Substitutions in a minibinder directed at HsaB

The starting design was a 65-residue minibinder with three helices, modelled against HsaB, the reductase subunit of a bacterial flavin-dependent monooxygenase. All structures and effects on binding described here were computed, not measured.

Target sequence: MTTMTIDPREFRDALSHFPSGITIISGIEGDEPVGFTCQSFYSVSVDPPLVSFSVMKTSSSYPRIRPSGRFCVNVLTHSQQALSNQFARSGSDKWAGVRWHPSQLGNPVITGTVMWLDCVAWAEHDVGDHLIVVGQVTEMSNPDWHKGDPLLFFRGAYHKLQH

Starting design: QGVEFTPEQQAQFDELERLADENPKLYMAFLAKEGADVDARLQVGMGVVSPEEALAMFKRFLAEQ

Predicted structure:
Amino acid sequence: MTTMTIDPREFRDALSHFPSGITIISGIEGDEPVGFTCQSFYSVSVDPPLVSFSVMKTSSSYPRIRPSGRFCVNVLTHSQQALSNQFARSGSDKWAGVRWHPSQLGNPVITGTVMWLDCVAWAEHDVGDHLIVVGQVTEMSNPDWHKGDPLLFFRGAYHKLQH
Amino acid sequence: QGVEFTPEQQAQFDELERLADENPKLYMAFLAKEGADVDARLQVGMGVVSPEEALAMFKRFLAEQ
């Protein structure tokens, strides 16, 4: 059997051709809101209702969220590109100017998103240079919340739907 | 829609990727030191930092080791 080593640059380029939304994973550390930009959100199960995201093992934000055992997934609209950038930057006040309210679990729910899912931690898997984090959904946005088009990420750039 | 990288920006991004792949442990240490929640290469793709800025930061880190 002949195998070839997969070139990391070619692999990243190939992966960039799978389109995604953009989310902010939010949680609470004591009384402080914590959050980070995440494009690796995916649905897992309907019964029980499970979702997942992956996060770098070197993340500075996830270790602050992890001990609470809970988090919120905030799916961004196309008009929230600046917010996506704000939560992706290291070393900044990520919550400056951000409007939010606490979920029933106490997680930050960011205002004006397309949709949000509030979760308790279900499972965590150590997979290479990332963790896969699985959450069980216990509260979610109402249909009245579900408006506006999503912020999209494709081939390394932001996009929006064309109508 | 945007404009793709200029040839100079593409060369800077390619150099960042090369240095990161050649120095994987140091790249992970760099990301940890910067408190990065998102890989610097992804940050460039999102337009959060320029290819020039990201490359300069990692080169500076490498020189300090």

On binder helix 1, Asp14, Glu17 and Asp21 formed salt bridges with a basic patch made of target Arg9 and Arg12. Helix 2 lay against target Thr58, and the following loop placed Asp37 among target Ser59, Ser60, Ser61 and Lys94. On helix 3, Leu42 and Met46 covered an aromatic patch formed by target Phe153 and Tyr158. All substitutions below refer to the binder.

Variant 1 combined p.Gly35Gln, p.Ala36Asn, p.Asp37Tyr and p.Met46Asn. Gly35 and Asp37 had hydrogen-bonded to the target's serine loop, Ala36 had skimmed it, and Met46 had met the aromatic patch. Predicted affinity was far lower, and no reliable pose emerged. Losing both a well-paired carboxylate and a hydrophobic contact was a plausible cause.

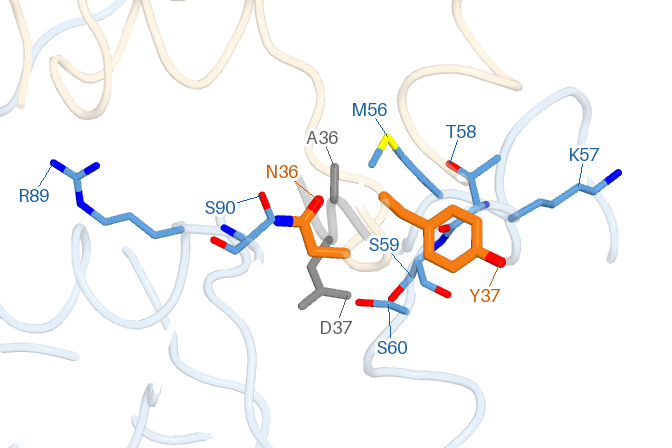
Substitutions p.Asp37Tyr and p.Ala36Asn overlaid on the earlier pose, with old side chains gray, new ones orange and target residues, including Ser59, Ser60 and Ser90, blue. Each close-up shows one of several predicted models, with close polar atoms joined by dashes; the text follows the consensus of the predictions, so the two can differ.

Variant 2 carried p.Ala32Asn, p.Val38His, p.Asp39Met and p.Val48Tyr. On the target, Ala32 had touched Thr58, Val38 had met Thr37 and Ala88, Asp39 had grazed Met56, and Val48 had rested on Asn85 and Arg89. Computed binding went down sharply. The binder could not be placed with confidence, perhaps because rings fitted poorly where the valines had been.

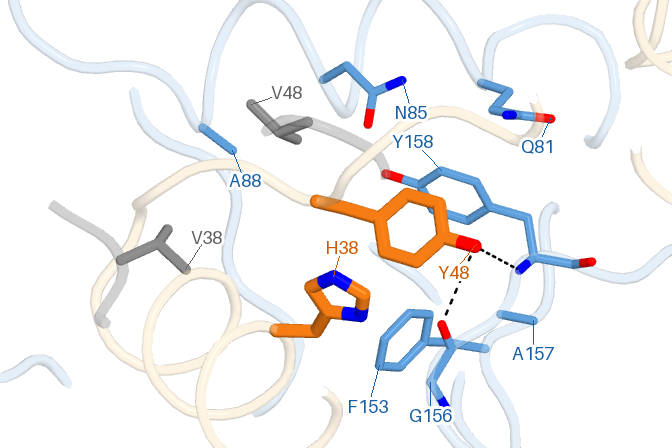
Substitutions p.Val48Tyr and p.Val38His with target Asn85, Ala88 and Tyr158.

Variant 3 paired p.Glu34His with p.Val48Trp. The backbone of Glu34 had bonded to target Ser90, while Val48 had lain against target Asn85 and Arg89. The pair was predicted to weaken binding greatly and left the pose uncertain. Bulk at position 48 was again a suspect, though neither change was tested alone.

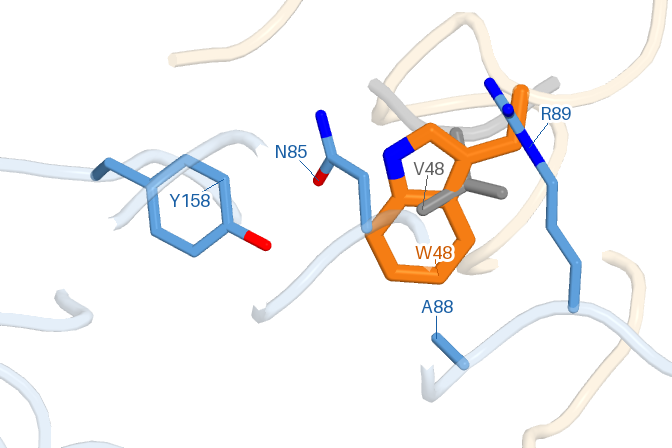
Substitution p.Val48Trp with target Asn85, Ala88 and Arg89.

Variant 4 introduced p.Asp14Ser, p.Leu31Ala, p.Glu34Gln and p.Met46Arg. The old residues had contacted, respectively, the target's Arg9, Met56 and Thr58 (lightly), Ser90, and aromatic patch. By the model, this variant was much less likely to bind. No dependable pose was found, but a charged arginine may have suited the patch less well than methionine.

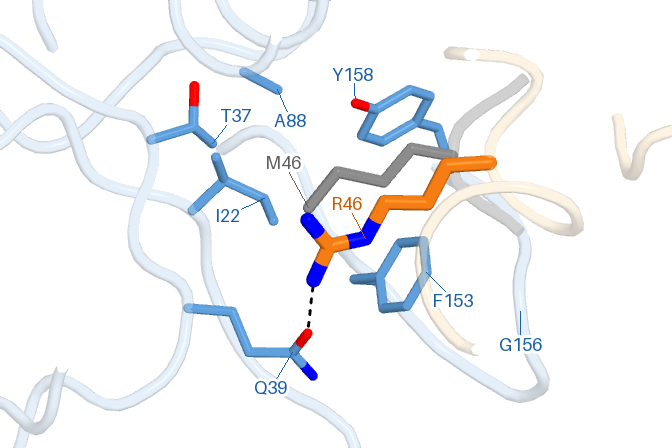
Substitution p.Met46Arg with target Ile22, Phe153 and Tyr158.

Variant 5 comprised p.Asp14Arg, p.Asp39Glu and p.Met46Glu. Asp14 had paired with target Arg9, Asp39 had brushed target Met56, and Met46 had covered the aromatic patch. Predicted affinity fell steeply, with no settled pose. Repulsion from target Arg9 and the cost of burying a carboxylate could both have contributed.

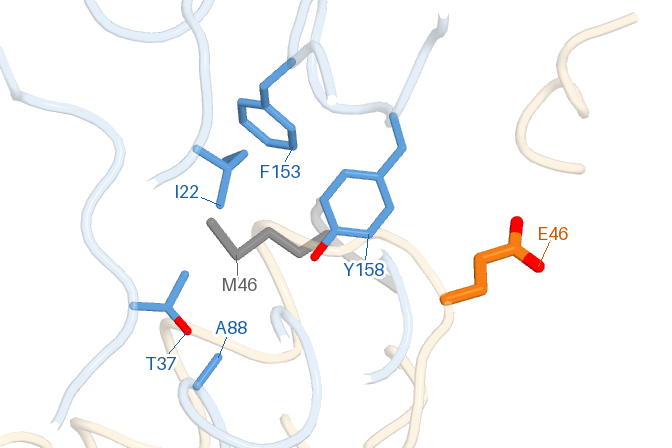
Substitution p.Met46Glu overlaid on the earlier pose, with target Phe153 and Tyr158.

Variant 6 carried p.Val38Glu and p.Gln43Leu. Val38 had sat against target Thr37 and Ala88, and Gln43 had just reached that alanine. The variant was predicted to bind more tightly and became the best design so far, carrying both substitutions forward. Glu38 only grazed target Met56, and Leu43 only grazed target Ala88. Elsewhere, binder Leu31 settled onto target Met56 and Thr58, while binder Asp37 lost its bonds to target Ser60. These mixed changes did not clearly explain the gain.

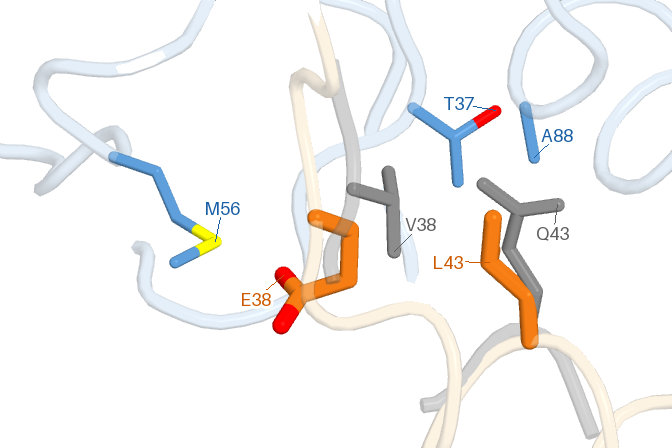
Substitutions p.Val38Glu and p.Gln43Leu with target Thr37, Met56 and Ala88.

Variant 7 added p.Asp14Ser, p.Leu42Ala, p.Leu43Phe and p.Val48Phe. Asp14 and Leu43 had made marginal contacts, whereas Leu42 had leaned on target Phe153 and Val48 on target Asn85, Ala88 and Arg89. Computed binding dropped far below that of the best design so far. The pose was unresolved, possibly reflecting a cavity at position 42 and crowding by the new rings.

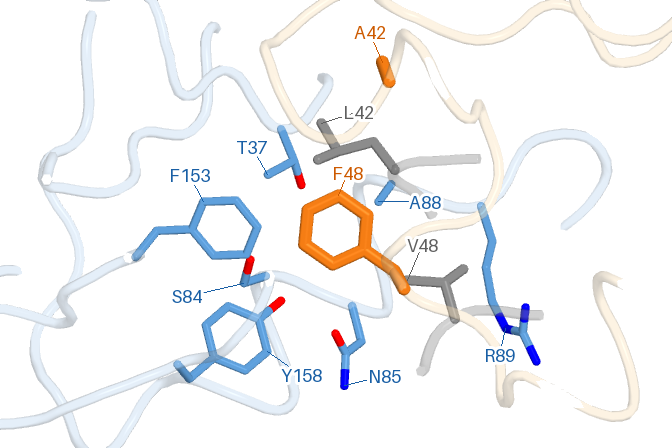
Substitutions p.Val48Phe and p.Leu42Ala with target Asn85, Arg89 and Phe153.

Variant 8 combined p.Gly2Pro, p.Asp37Glu and p.Leu42Met. Gly2 had skimmed target Ala157 and Tyr158, Asp37 had engaged target Phe36, Ser59, Ser61 and Lys94, and Leu42 had touched target Phe153. Predicted affinity was higher, and all three were kept. Glu37 retained the salt bridge to target Lys94, hydrogen-bonded to target Ser59, Ser60, Ser61 and Ser90, and made a backbone bond with target Ala88. Met42 reached target Gln39 as well as Phe153, Pro2 stayed peripheral, and binder Glu34 gained a salt bridge to target Arg89. The longer acid probably spanned the polar pocket better, although its effect was not isolated.

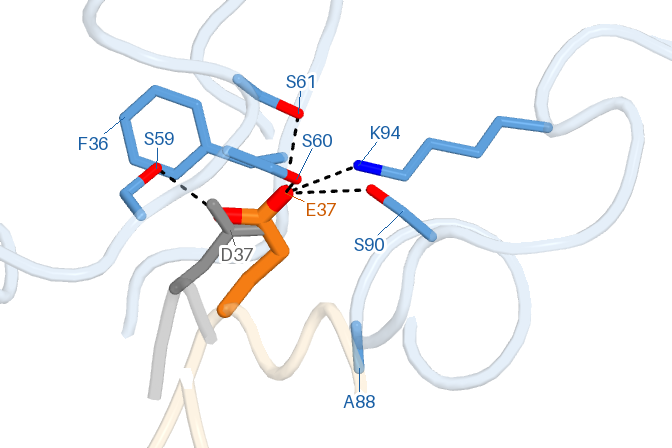
Substitution p.Asp37Glu with target Ser59, Ser60, Ser61, Ser90 and Lys94.

Variant 9 introduced p.Asp14Glu, p.Glu38Val and p.Gly45Arg. Glu38 had bonded to the backbone of target Gln39, Asp14 had lightly touched target Arg9, and Gly45 had bordered target Gly156 and Ala157. Computed binding was essentially unchanged, and the variant was not retained. Val38 met target Ala88, Glu14 had no persistent contact, and Arg45 grazed target Gly156. Small gains and losses may have cancelled.

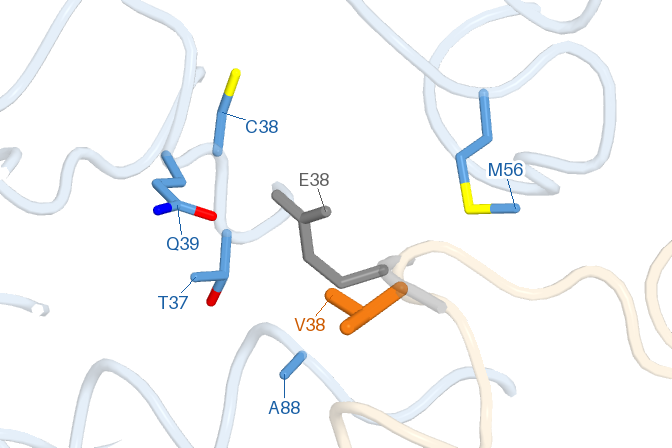
Substitution p.Glu38Val with target Thr37, Gln39 and Ala88.

Variant 10 comprised p.Asp21Arg, p.Arg41Lys and p.Gly45Asn. Asp21 had formed a salt bridge with target Arg12, Arg41 had pressed against that same arginine, and Gly45 had bordered target Gly156. The set was predicted to weaken binding markedly. Arg21 touched target Pro8 with the bridge gone, Lys41 kept a positive charge beside target Arg12, and Asn45 contacted target Gly156. Reversing a charge at the basic patch was a likely cost.

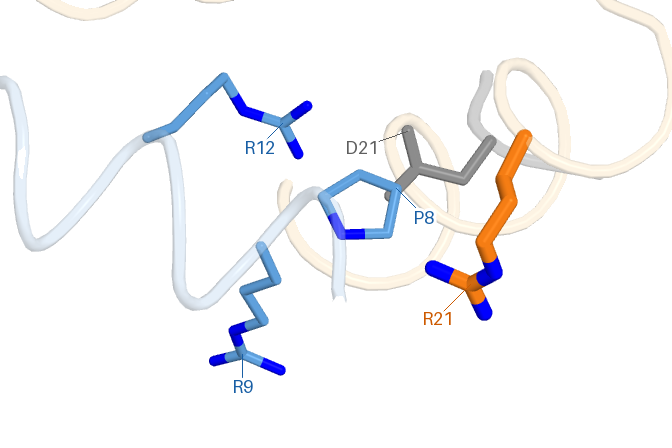
Substitution p.Asp21Arg with target Pro8, Arg9 and Arg12.

Variant 11 carried p.Leu31Ala, p.Glu34Val, p.Ala36Gly and p.Arg41Ala. Leu31, Glu34 and Arg41 had engaged target Met56, Arg89 and Arg12, respectively, while Ala36 had made only glancing contacts. The model rated binding much less likely and gave no trustworthy pose. Loss of the Glu34 salt bridge and a more flexible loop were possible reasons.

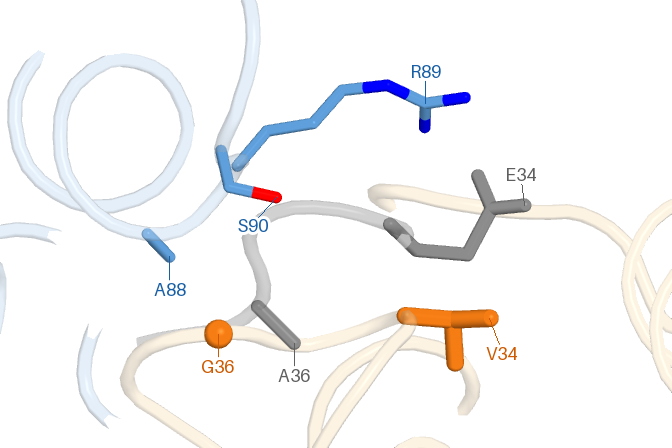
Substitutions p.Ala36Gly and p.Glu34Val with target Ala88, Arg89 and Ser90.

Variant 12 paired p.Tyr27Leu with p.Gly45Arg. Tyr27 had made no lasting target contact, and Gly45 had skimmed target Gly156 and Ala157. Predicted affinity was much lower. Leu27 also stayed off the target and Arg45 scarcely reached it, but helix 2 contacts shifted and binder Glu17 lost its salt bridge to target Arg12. Because Arg45 had been tolerated in variant 9, the tyrosine may have mattered by supporting the binder's fold.

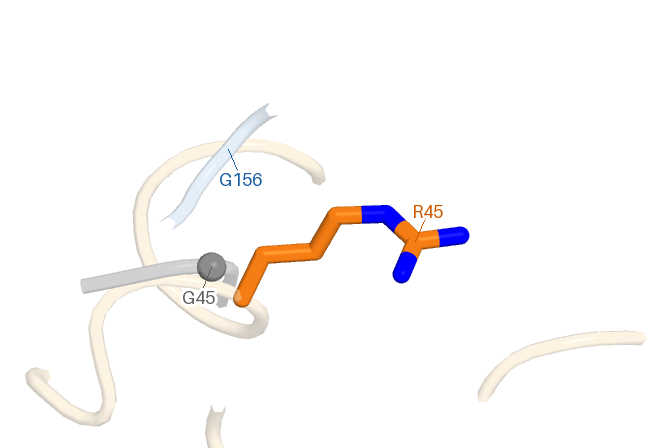
Substitution p.Gly45Arg with target Gly156.

Variant 13 combined p.Glu34Asp, p.Glu37Ala, p.Met46Tyr and p.Gly47Met. Glu34 had paired with target Arg89, Glu37 had filled the polar pocket, Met46 had covered the aromatic patch, and Gly47 had brushed target Asn85. Computed binding went down heavily, and the placement became uncertain. Alanine cannot make the side-chain bonds of Glu37, which probably contributed.

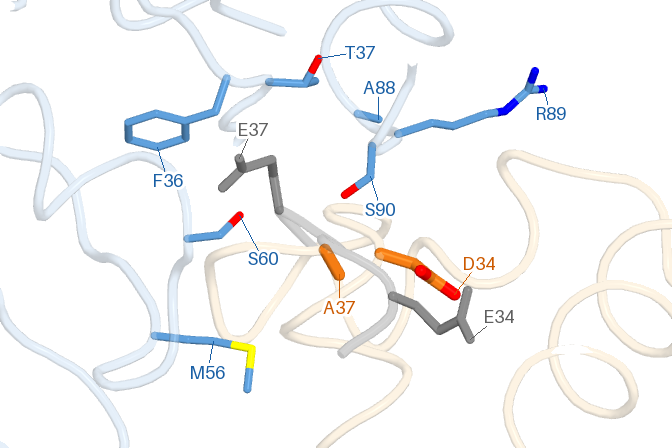
Substitutions p.Glu37Ala and p.Glu34Asp with target Phe36, Ser60, Arg89 and Ser90.

Variant 14 introduced p.Pro2Asn and p.Gly45Tyr. Both old residues had lightly touched target Ala157, and Gly45 had also grazed target Gly156. The variant was predicted to bind far more weakly. Asn2 and Tyr45 sat more closely against target Ala157 and Gly156, respectively, but helix 2 contacts rearranged and binder Glu34 lost its backbone bond to target Arg89. Added bulk at this edge may have displaced the binder.

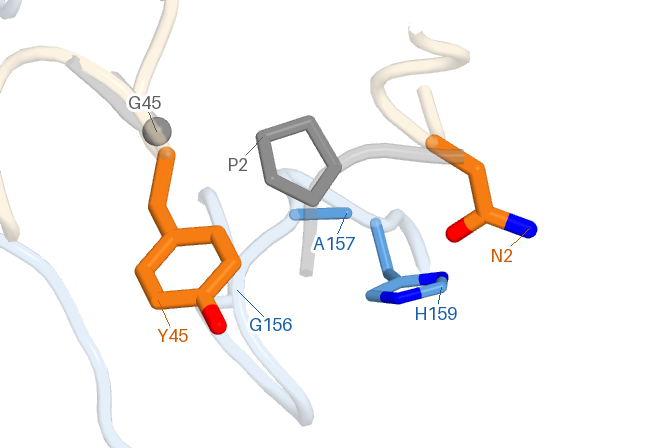
Substitutions p.Pro2Asn and p.Gly45Tyr with target Gly156 and Ala157, the old binder overlaid on the new pose.

Variant 15 comprised p.Gly35Asp, p.Met46Leu, p.Gly47Tyr and p.Val48His. Gly35 had shared a backbone bond with target Ser90. The other three had contacted target Asn85, Gly47 only faintly, and Met46 had also covered the aromatic patch. Predicted affinity fell a long way, with no credible pose. Replacing the glycines could have strained the loops, and branched leucine may have fitted less well than methionine.

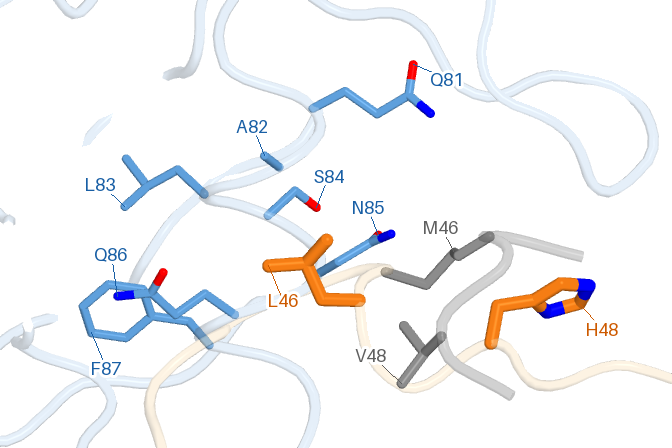
Substitutions p.Met46Leu and p.Val48His overlaid on the earlier pose, with target Gln81, Ser84 and Asn85.

Variant 16 carried p.Leu31Gln, p.Ala32Lys, p.Glu38Val and p.Arg41Gly. The old residues had contacted target Met56, Thr58, Gln39 and Arg12, respectively. Together the substitutions were predicted to strengthen binding, and they were retained. Gln31 and Lys32 kept the same partners, Val38 made only light contacts, and Gly41 had no steady partner. Binder Glu37 gained a bond to the backbone of target Ser61, and binder Met46 reached target Ala88. Removing the positive charge beside target Arg12 plausibly helped, although doing so had not rescued variant 11.

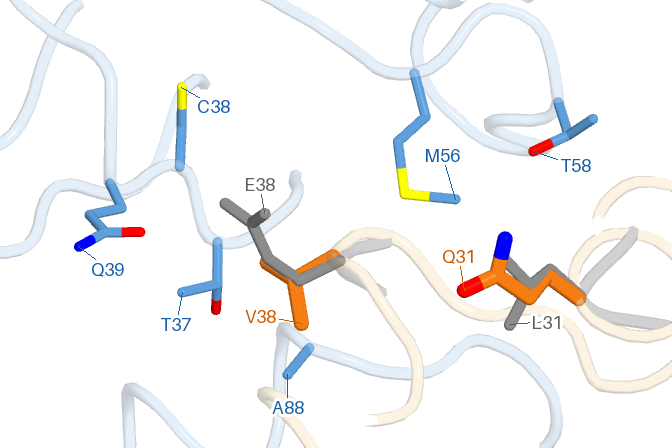
Substitutions p.Glu38Val and p.Leu31Gln with target Thr37, Met56, Thr58 and Ala88.

Variant 16 was the best design overall, with a confidently modelled interface and far higher predicted affinity than the start. It differed from the start by p.Gly2Pro, p.Leu31Gln, p.Ala32Lys, p.Asp37Glu, p.Arg41Gly, p.Leu42Met and p.Gln43Leu.

Final design: QPVEFTPEQQAQFDELERLADENPKLYMAFQKKEGAEVDAGMLVGMGVVSPEEALAMFKRFLAEQ

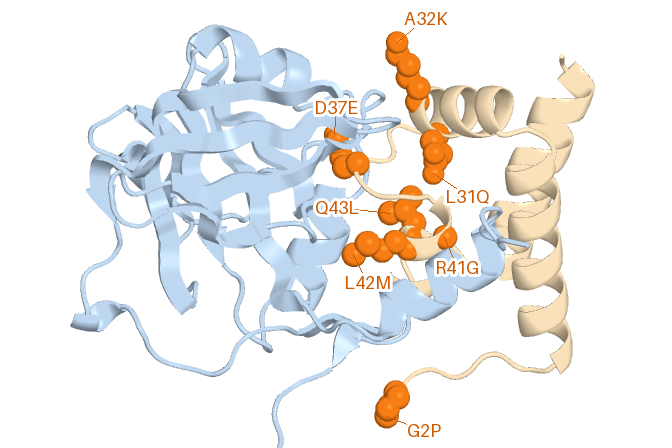
The whole final complex, with the target pale blue, the binder pale orange and side chains that differ from the start as orange spheres.

The predictions favored a binder that engaged three areas of HsaB. The pocket lined by target Ser59, Ser60, Ser61, Ser90 and Lys94 suited an acid at binder position 37, where glutamate made the fuller network. The surface around target Phe153 and Tyr158 suited flexible hydrophobic side chains, with methionine at binder positions 42 and 46. Target Arg9 and Arg12 suited acids on helix 1, notably Glu17 and Asp21, and apparently no positive charge at binder position 41. Binder Glu34 against target Arg89 and a compact binder Val48 against target Asn85 supported these contacts.

The predictions disfavored every variant that removed the acid at binder position 37, replaced Glu34, Gly35 or Met46, put a ring at position 48, or placed arginine at position 14 or 21. Because substitutions were always made in groups, these preferences remain inferences about the individual positions.